Engineer: The target is an ABM domain-containing protein from Actinomycetes: MFALVVRFDLQDAAKAEGFDRLVAETVAGITRHEPGTLVYATHTVEGEPLARVFYEVYRDRSAFEEHERQPHTKHFLSERDNYVSSARVEFLTPTAAKGLPADG

The starting antibody Fv, numbered sequentially along its heavy (H:) and light (L:) chains, is: VH: QVQLVQSGAEVKKPGASVKVSCKASGYKFTGHKIHWVRQAPGQGLEWMGWIRPHSGKANYTQMFQGRVTMTRDTSISTAYMEVSRLRSDDTAVYYCAREHQPSLYSMDLDVWGKGTTVTVSS VL: QSALTQPPSASGSPGQSVTISCTGTSSDLVNMNFVSWYQQHPGKAPKLMIYELNKRPSGVPDRFSGSKSGNTASLTVSGLQAEDEADYYCSSNVNSFKLVFGGGTKLTVL

Co-folded model of the target and the binder:
């Protein structure tokens, strides 16, 4: 599996609302077109109204690269800097899990 | 073929401004960020910022905020970078470069202009 | 001061291999997982040689390779040729929004 977590810091409350709308559109595209994306979960952060955390799990690196080539992903990446003040990515190696698909 | 063509060399006095152009061809101009990188004589590469031609949104390194403006004209596929209140230590070659594709993690500059020499002398 | 540290020079003889290092400073904001390398001959624009740590653009010979160990990325040039004499810059990003270059390494082929 290929996994990552992303923390976004948003510019202000109005921009946070715009970001959430962009994300909803992106997730709809992921849901329809990405069978290799096993988890794509977005979160607000308690006590931090301008923060969002995404947890992403792909079948393998090839599935992640396919996600990056999708029109909805390219659109998200091209528009997010209107809303986001910083983004931090951590690549993850799953070690133990409940609720993640084992190889299918 | 993908190409970035920059405007010619400039000689300026301290306190003046300079605006460098970067004309793109051979690809969809609005689909890729344009970065600006400068190099003072005998020095390394120094990132200045990028512009997203689609929206006109720009992001600058902190050192250049307040003195640098990046713009574009999508009708002629041209990016511009302007430095105001020039100082002698702004003497450098200024490059435009295309970011390959939107990426969550990487910013790779796959096509470069040939550079524009800006000389600031009193 | 750059957040990426490179040795100022490196050298080797034709046919040998040379490795150029690029070390992230103690900041955890520099993304060392996706380092790019640029070659620059005198008077010329930089050329992308390696991206995403170890990928080669089309047209770059396979004697150029990239790797990482801990917080240090490496460019290895094997089978050195005279035309490999150039300055080499590593690069990466901070917070996916800002680009950083290393200070550069002058490679001399003797």
């Amino acid at each position: 599996m290929f996994a990552l977590v992303v923390r976004f810091d948003l510019q202000d409350a109005a921009k946070a609302e715009g970001f959430d709308r962009l994300v909803a559109e992106t997730v709809a595209g992921i849901t329809r077109h990405e069978p290799g994306t096993l988890v794509y979960a977005t979160h607000t952060v308690e006590g931090e109204p301008l923060a969002r955390v995404f947890y992403e799990v792909y079948r393998d690196r090839s599935a992640f690269e396919e996600h990056e080539r999708q029109p909805h992903t390219k659109h998200f990446l091209s528009e997010r800097d209107n809303y986001v003040s910083s983004a931090r990515v951590e690549f993850l190696t799953p070690t133990a899990a409940k609720g993640l698909p084992a190889d299918g | 073929q993908v190409q970035l063509v920059q405007s010619g060399a400039e000689v300026k006095k301290p306190g003046a401004s300079v605006k460098v152009s970067c004309k793109a061809s051979g690809y969809k101009f609005t689909g890729h960020k344009i970065h600006w990188v400068r190099q003072a004589p005998g020095q390394g590469l120094e990132w200045m910022g990028w512009i997203r031609p689609h929206s006109g949104k720009a992001n600058y390194t902190q050192m250049f905020q307040g003195r640098v403006t990046m713009t574009r004209d999508t009708s002629i596929s041209t990016a511009y970078m302007e430095v105001s209140r020039l100082r002698s230590d702004d003497t450098a070659v200024y490059y435009c470069a295309r970011e390959h594709q939107p990426s969550l993690y990487s910013m790779d500059l796959d096509v470069w202009g040939k550079g524009t020499t800006v000389t600031v002398s009193s | 001061q750059s957040a990426l540290t490179q040795p100022p020079s490196a050298s080797g003889s034709p046919g040998q291999s040379v490795t150029i290092s690029c070390t992230g400073t103690s900041s955890d904001l520099v993304n060392m997982n996706f380092v790019s390398w640029y070659q620059q001959h005198p008077g010329k624009a930089p050329k992308l040689m390696i991206y995403e740590l170890n990928k080669r653009p089309s047209g770059v010979p396979d004697r150029f390779s990239g790797s990482k160990s801990g917080n240090t990325a490496s460019l290895t040039v094997s089978g050195l040729q005279a035309e490999d004499e150039a300055d080499y810059y590593c690069s990466s990003n901070v917070n996916s929004f800002k680009l950083v270059f290393g200070g550069g390494t002058k490679l001399t082929v003797l």

Analyst: Every binding outcome here is computed from predicted structures, and nothing is measured.

Engineer: H:Leu104 rests on the target's Leu77, and L:Phe97 on its Val84. What does H:L104M/L:F97M do?

Analyst: Predicted affinity is about the same, so the starting design remains the current lead. H:Met104 reaches target Phe8 and Phe76 as well as Leu77, while L:Met97 only grazes the target. A gain at one site may offset a loss at the other.

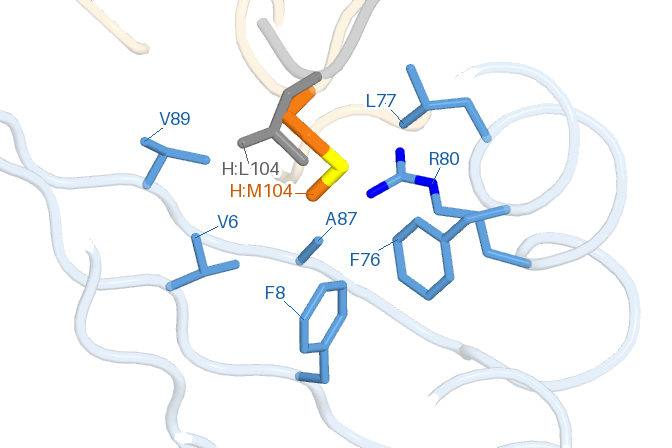
H:L104M near target Phe8, Phe76 and Leu77, with the old side chain gray, the new one orange and target residues blue. Throughout, dashed lines are the polar contacts of just the one model drawn; only those that persist from model to model count as bonds in the text.

Engineer: H:Ser55 brushes target Asn82, and L:Phe34 lies against Phe91. How about H:S55D/L:F34Y?

Analyst: Computed binding is essentially unchanged, and neither edit is kept. Both replacements keep the old contacts, which may explain the tie. Nearby, H:Arg52 trades a hydrogen bond to the target's Leu77 backbone for one to Asn82.

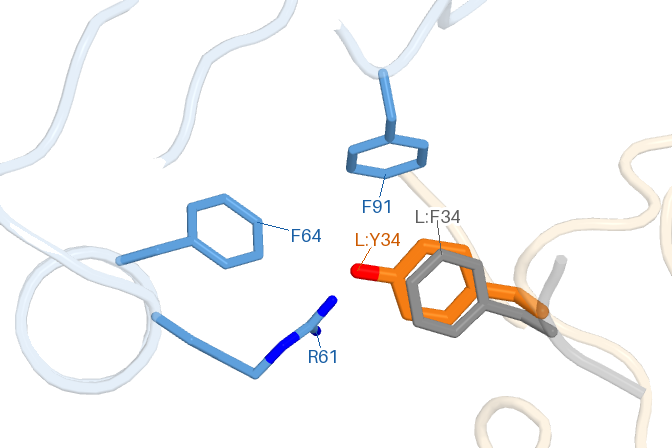
L:F34Y beside target Arg61, Phe64 and Phe91.

Engineer: What about H:L104G/L:F97A, at the side chains touching target Leu77 and Val84?

Analyst: This mutant is a poorer predicted binder and is set aside. It cannot be placed reliably on the target, so its contacts are unknown. Removing hydrophobic bulk plausibly costs packing, though neither edit can be singled out.

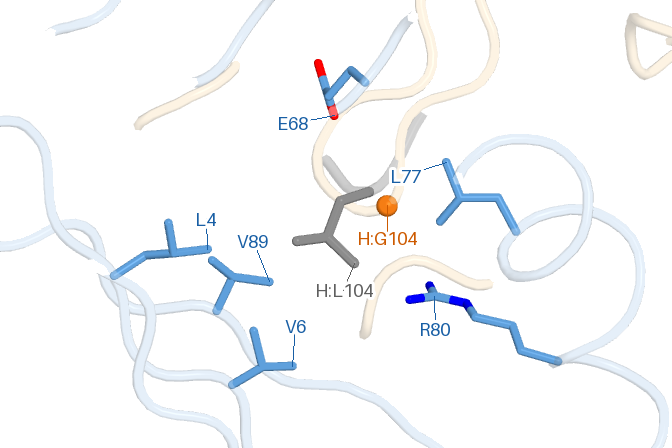
H:L104G among target Val6, Leu77 and Val89.

Engineer: H:Tyr105 sits against target Leu4, Phe64, Val89 and Phe91, sharing Phe91 with L:Phe34. How does H:Y105P/L:F34E fare?

Analyst: Predicted affinity is far lower, so the current lead stands. No dependable pose emerges. Proline removes an aromatic ring and constrains the loop, while glutamate brings charge toward a hydrophobic patch, and either could be responsible.

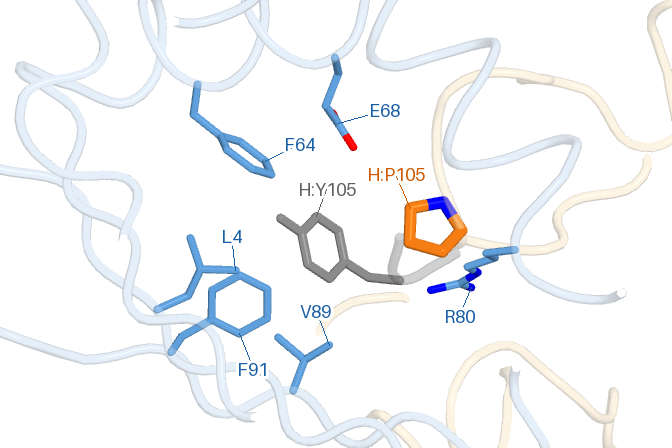
H:Y105P laid onto the earlier pose, near target Leu4, Phe64, Val89 and Phe91.

Engineer: L:Phe34 touches target Phe91, while L:Asn95 meets Ser86 and forms a backbone-to-backbone hydrogen bond with Ala87. What happens with L:F34G/L:N95D?

Analyst: Computed binding goes up, and this becomes the current lead. L:Asp95 keeps the asparagine's contacts, L:Gly34 makes no lasting contact, and H:Tyr105 loses target Leu4. The contacts do not explain the gain, but the ring at L:34 appears dispensable in this pairing.

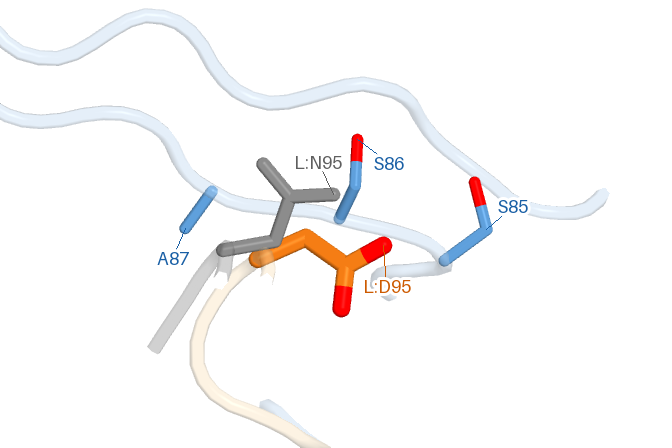
L:N95D alongside target Ser85, Ser86 and Ala87.

Engineer: H:Tyr105 now hydrogen-bonds to target Arg61 and contacts Phe64, Val89 and Phe91, while L:Leu29 leans on Arg88. And H:Y105F/L:L29G?

Analyst: It is a far poorer predicted binder and is dropped. H:Phe105 retains target Phe64 and Phe91 but loses Val89 and, lacking the hydroxyl, the Arg61 bond. L:Gly29 hardly reaches Arg88. The missing hydroxyl, lost packing or a looser light-chain loop could each contribute.

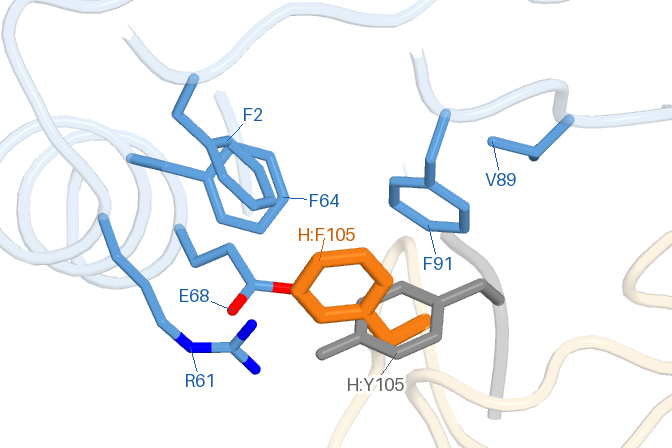
H:Y105F with target Arg61, Phe64, Val89 and Phe91.

Engineer: L:Asn33 touches target Phe91, and L:Phe97 covers Asp81, Val84, Ser85 and Ser86. What comes of L:N33L/L:F97W?

Analyst: The pair is computed to be unfavorable and is not kept. Both residues extend their reach, L:Leu33 to target Phe2 and L:Trp97 to Arg80. However, L:Asp28 ends up near target Glu90, and repulsion between those acids may outweigh the extra packing.

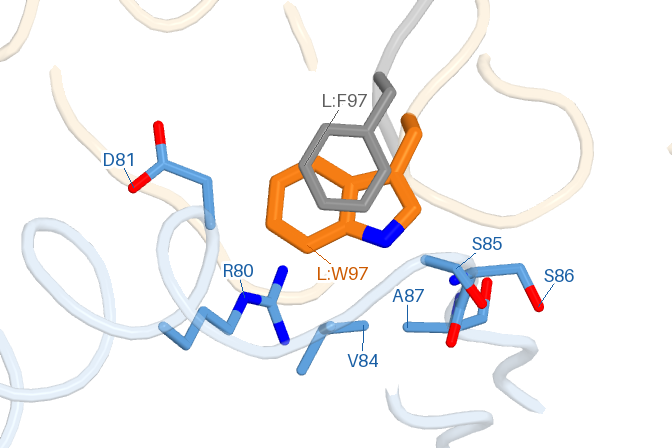
L:F97W near target Arg80, Asp81, Val84 and Ser86.

Engineer: H:Leu104 contacts target Val6, Leu77 and Val89 in the current lead, and L:Asn33 contacts Phe91. What does H:L104R/L:N33T give?

Analyst: Computed binding goes down, so the current lead stays. H:Arg104 forms salt bridges with target Glu56 and Glu68 and a hydrogen bond with His67, while L:Thr33 keeps Phe91. Those polar bonds may not repay the lost hydrophobic packing and the cost of stripping water from arginine.

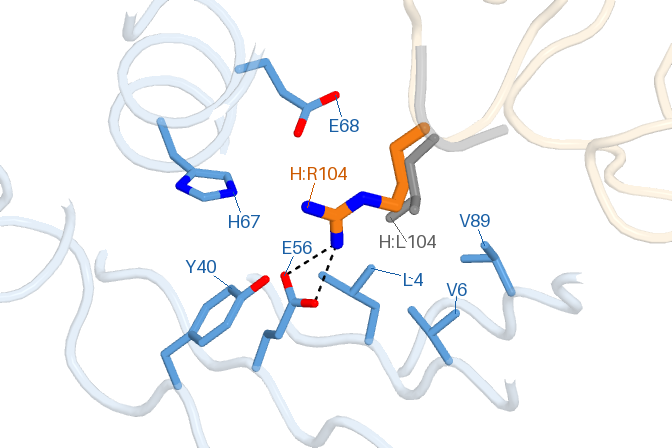
H:L104R among target Val6, Glu56, His67 and Glu68.

Engineer: H:Arg52 touches target Ser78, hydrogen-bonds to its backbone and makes a salt bridge with Asp81. L:Leu29 rests on Arg88. How about H:R52Y/L:L29W?

Analyst: Predicted affinity holds roughly level, and the edits are left behind. H:Tyr52 still touches target Ser78 but loses both polar bonds, while L:Trp29 spreads across Arg88, Val89 and Glu90. The broader packing may compensate.

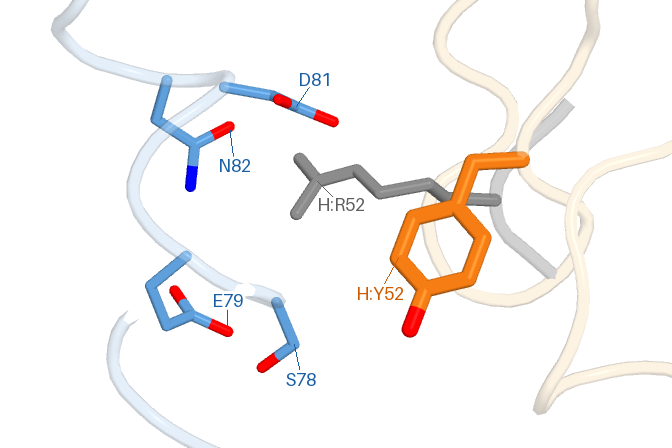
H:R52Y beside target Ser78 and Asp81.

Engineer: H:Gln101 skims target Lys74, and H:Pro102 sits on Leu77. What is the effect of H:Q101E/H:P102D?

Analyst: This mutant is a better predicted binder and becomes the current lead. Contacts hardly change: H:Glu101 still skims target Lys74, and H:Asp102 stays on Leu77. Negative charge near that lysine may help, although no salt bridge appears and neither edit is isolated.

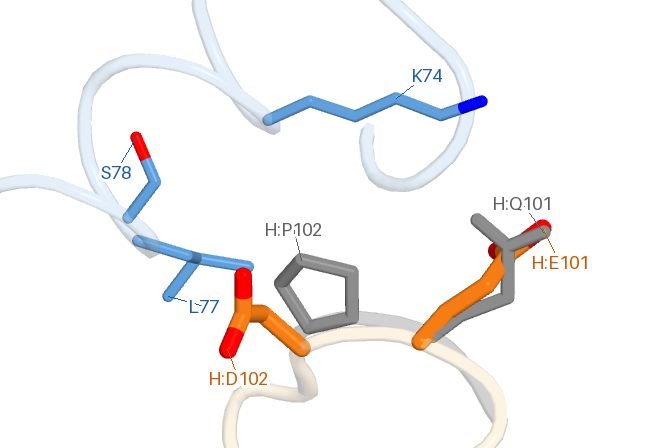
H:Q101E/H:P102D near target Lys74, Leu77 and Ser78.

Engineer: Here H:Leu104 touches target Leu77, and L:Phe97 touches Asp81, Val84 and Ser86. Where does H:L104I/L:F97Y land?

Analyst: Predicted affinity is lower, so both edits are discarded. H:Ile104 shifts from target Leu77 to Val6 and Val89, while L:Tyr97 keeps the same partners. H:Trp50 loses target Asp81, and H:Arg52 its bond to the Ser78 backbone, suggesting that the altered shapes disturb the fit along that helix.

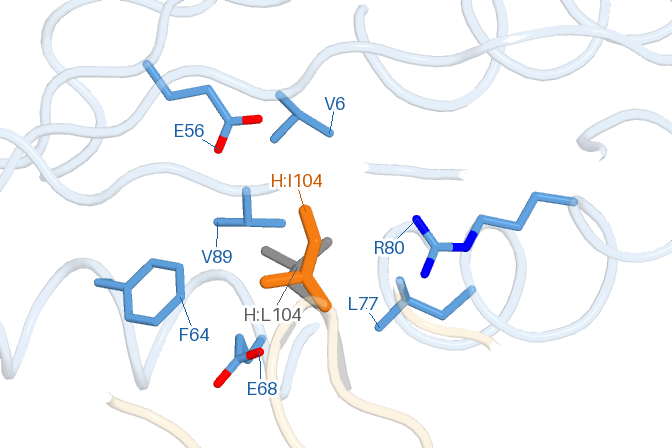
H:L104I among target Val6, Leu77 and Val89.

Engineer: H:Trp50 lies against target Asp81, while L:Asp28 currently has no consistent partner. What about H:W50K/L:D28Q?

Analyst: That combination is computed to be unfavorable, leaving the current lead in place. H:Lys50 finds no stable contact, and H:Arg52 loses its packing against target Asp81. L:Gln28 gains a backbone hydrogen bond with target Arg88, and H:Lys33 a salt bridge with Asp81, but these may not make up for the tryptophan's broad face.

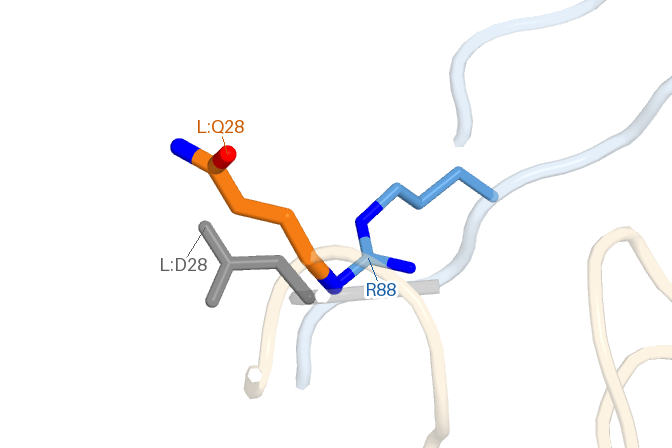
L:D28Q beside target Arg88.

Engineer: L:Leu29 still leans on target Arg88. What does L:L29S do alone?

Analyst: Computed binding barely moves, and leucine is retained. L:Ser29 lets go of the target, so that packing seems to matter little here. This hints that H:Y105F drove the earlier large drop, although glycine at L:29 could behave differently from serine.

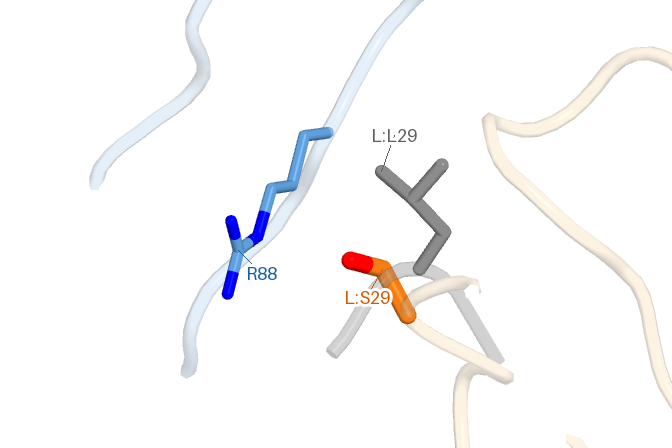
L:L29S beside target Arg88.

Engineer: H:Ser103 makes only glancing contact with target Glu68, Leu77 and Arg80. How does H:S103R compare?

Analyst: Predicted affinity is higher, making this the current lead. H:Arg103 lies against target Glu68 and forms a salt bridge with it, while H:Leu104 gains Phe8 and Arg80. The long, positive side chain probably helps by reaching the acid while leaving the neighboring leucine free to pack.

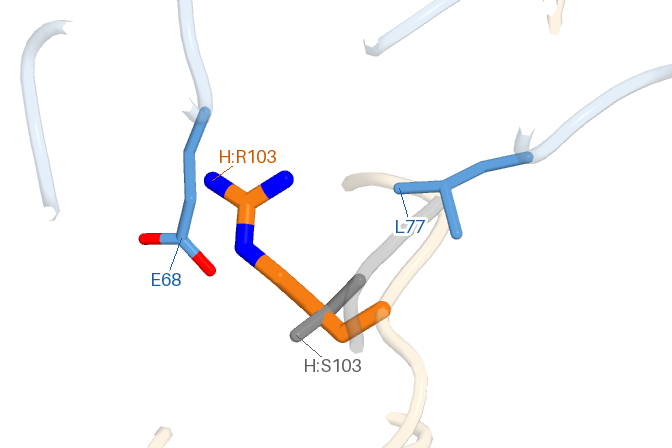
H:S103R with target Glu68 and Leu77.

Engineer: H:Lys57 touches target Asp81 and hydrogen-bonds to its backbone. What follows from H:K57Y?

Analyst: Computed binding goes down, so lysine stays. H:Tyr57 still touches target Asp81 but loses the hydrogen bond, and L:Phe97 slips off that aspartate too. A flexible, positive donor likely suits this acidic spot better than a ring.

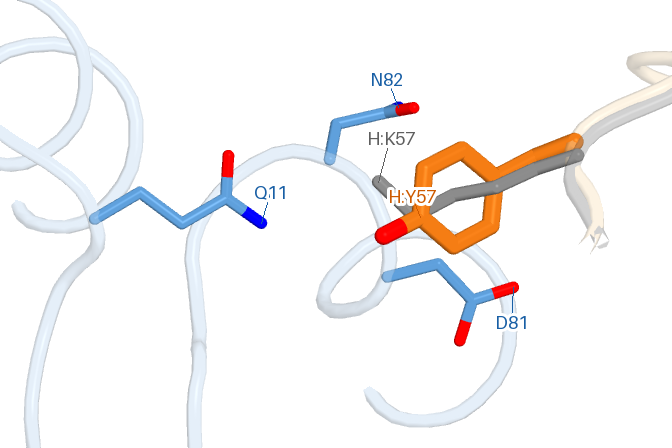
H:K57Y near target Gln11, Asp81 and Asn82.

Engineer: Which design is best overall?

Analyst: The one carrying H:Q101E/H:P102D/H:S103R/L:F34G/L:N95D is a far better predicted binder than the start, with a confidently modelled interface: VH: QVQLVQSGAEVKKPGASVKVSCKASGYKFTGHKIHWVRQAPGQGLEWMGWIRPHSGKANYTQMFQGRVTMTRDTSISTAYMEVSRLRSDDTAVYYCAREHEDRLYSMDLDVWGKGTTVTVSS VL: QSALTQPPSASGSPGQSVTISCTGTSSDLVNMNGVSWYQQHPGKAPKLMIYELNKRPSGVPDRFSGSKSGNTASLTVSGLQAEDEADYYCSSNVDSFKLVFGGGTKLTVL

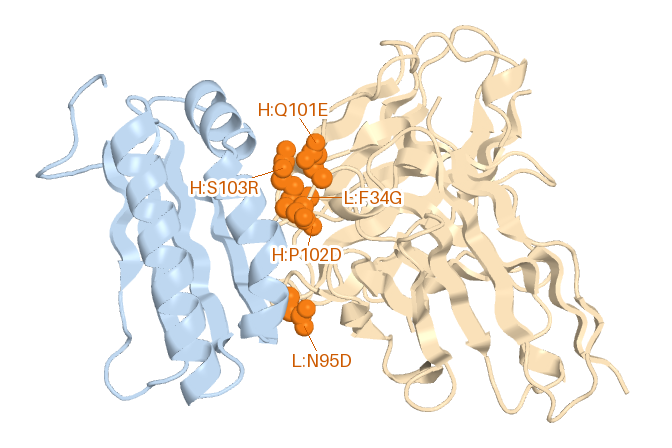
The whole final complex, with the target pale blue, the binder pale orange and side chains that differ from the start as orange spheres.

Engineer: What does this target want from a binder?

Analyst: The predictions favor hydrophobic packing bordered by complementary charges. H:Leu104 covers target Val6, Phe8, Leu77 and Val89, H:Tyr105 meets Phe64 and Phe91 while hydrogen-bonding to Glu68, and L:Phe97 lies over Val84 and its neighbors.

Single edits support positive side chains at H:103, facing target Glu68, and H:57, facing Asp81, where H:Trp50 and H:Arg52 also gather. Acids at H:101 and H:102 are favored as a pair, as is L:Gly34 with L:Asp95, whose backbone bonds to target Ala87.

The predictions disfavor tyrosine at H:57. Less certainly, since those edits come paired, they argue against replacing H:Tyr105 or H:Trp50, against glycine, arginine or isoleucine at H:104, and against alanine or larger rings at L:97, though methionine at both of those last sites is tolerated. Added contacts alone do not ensure higher predicted affinity.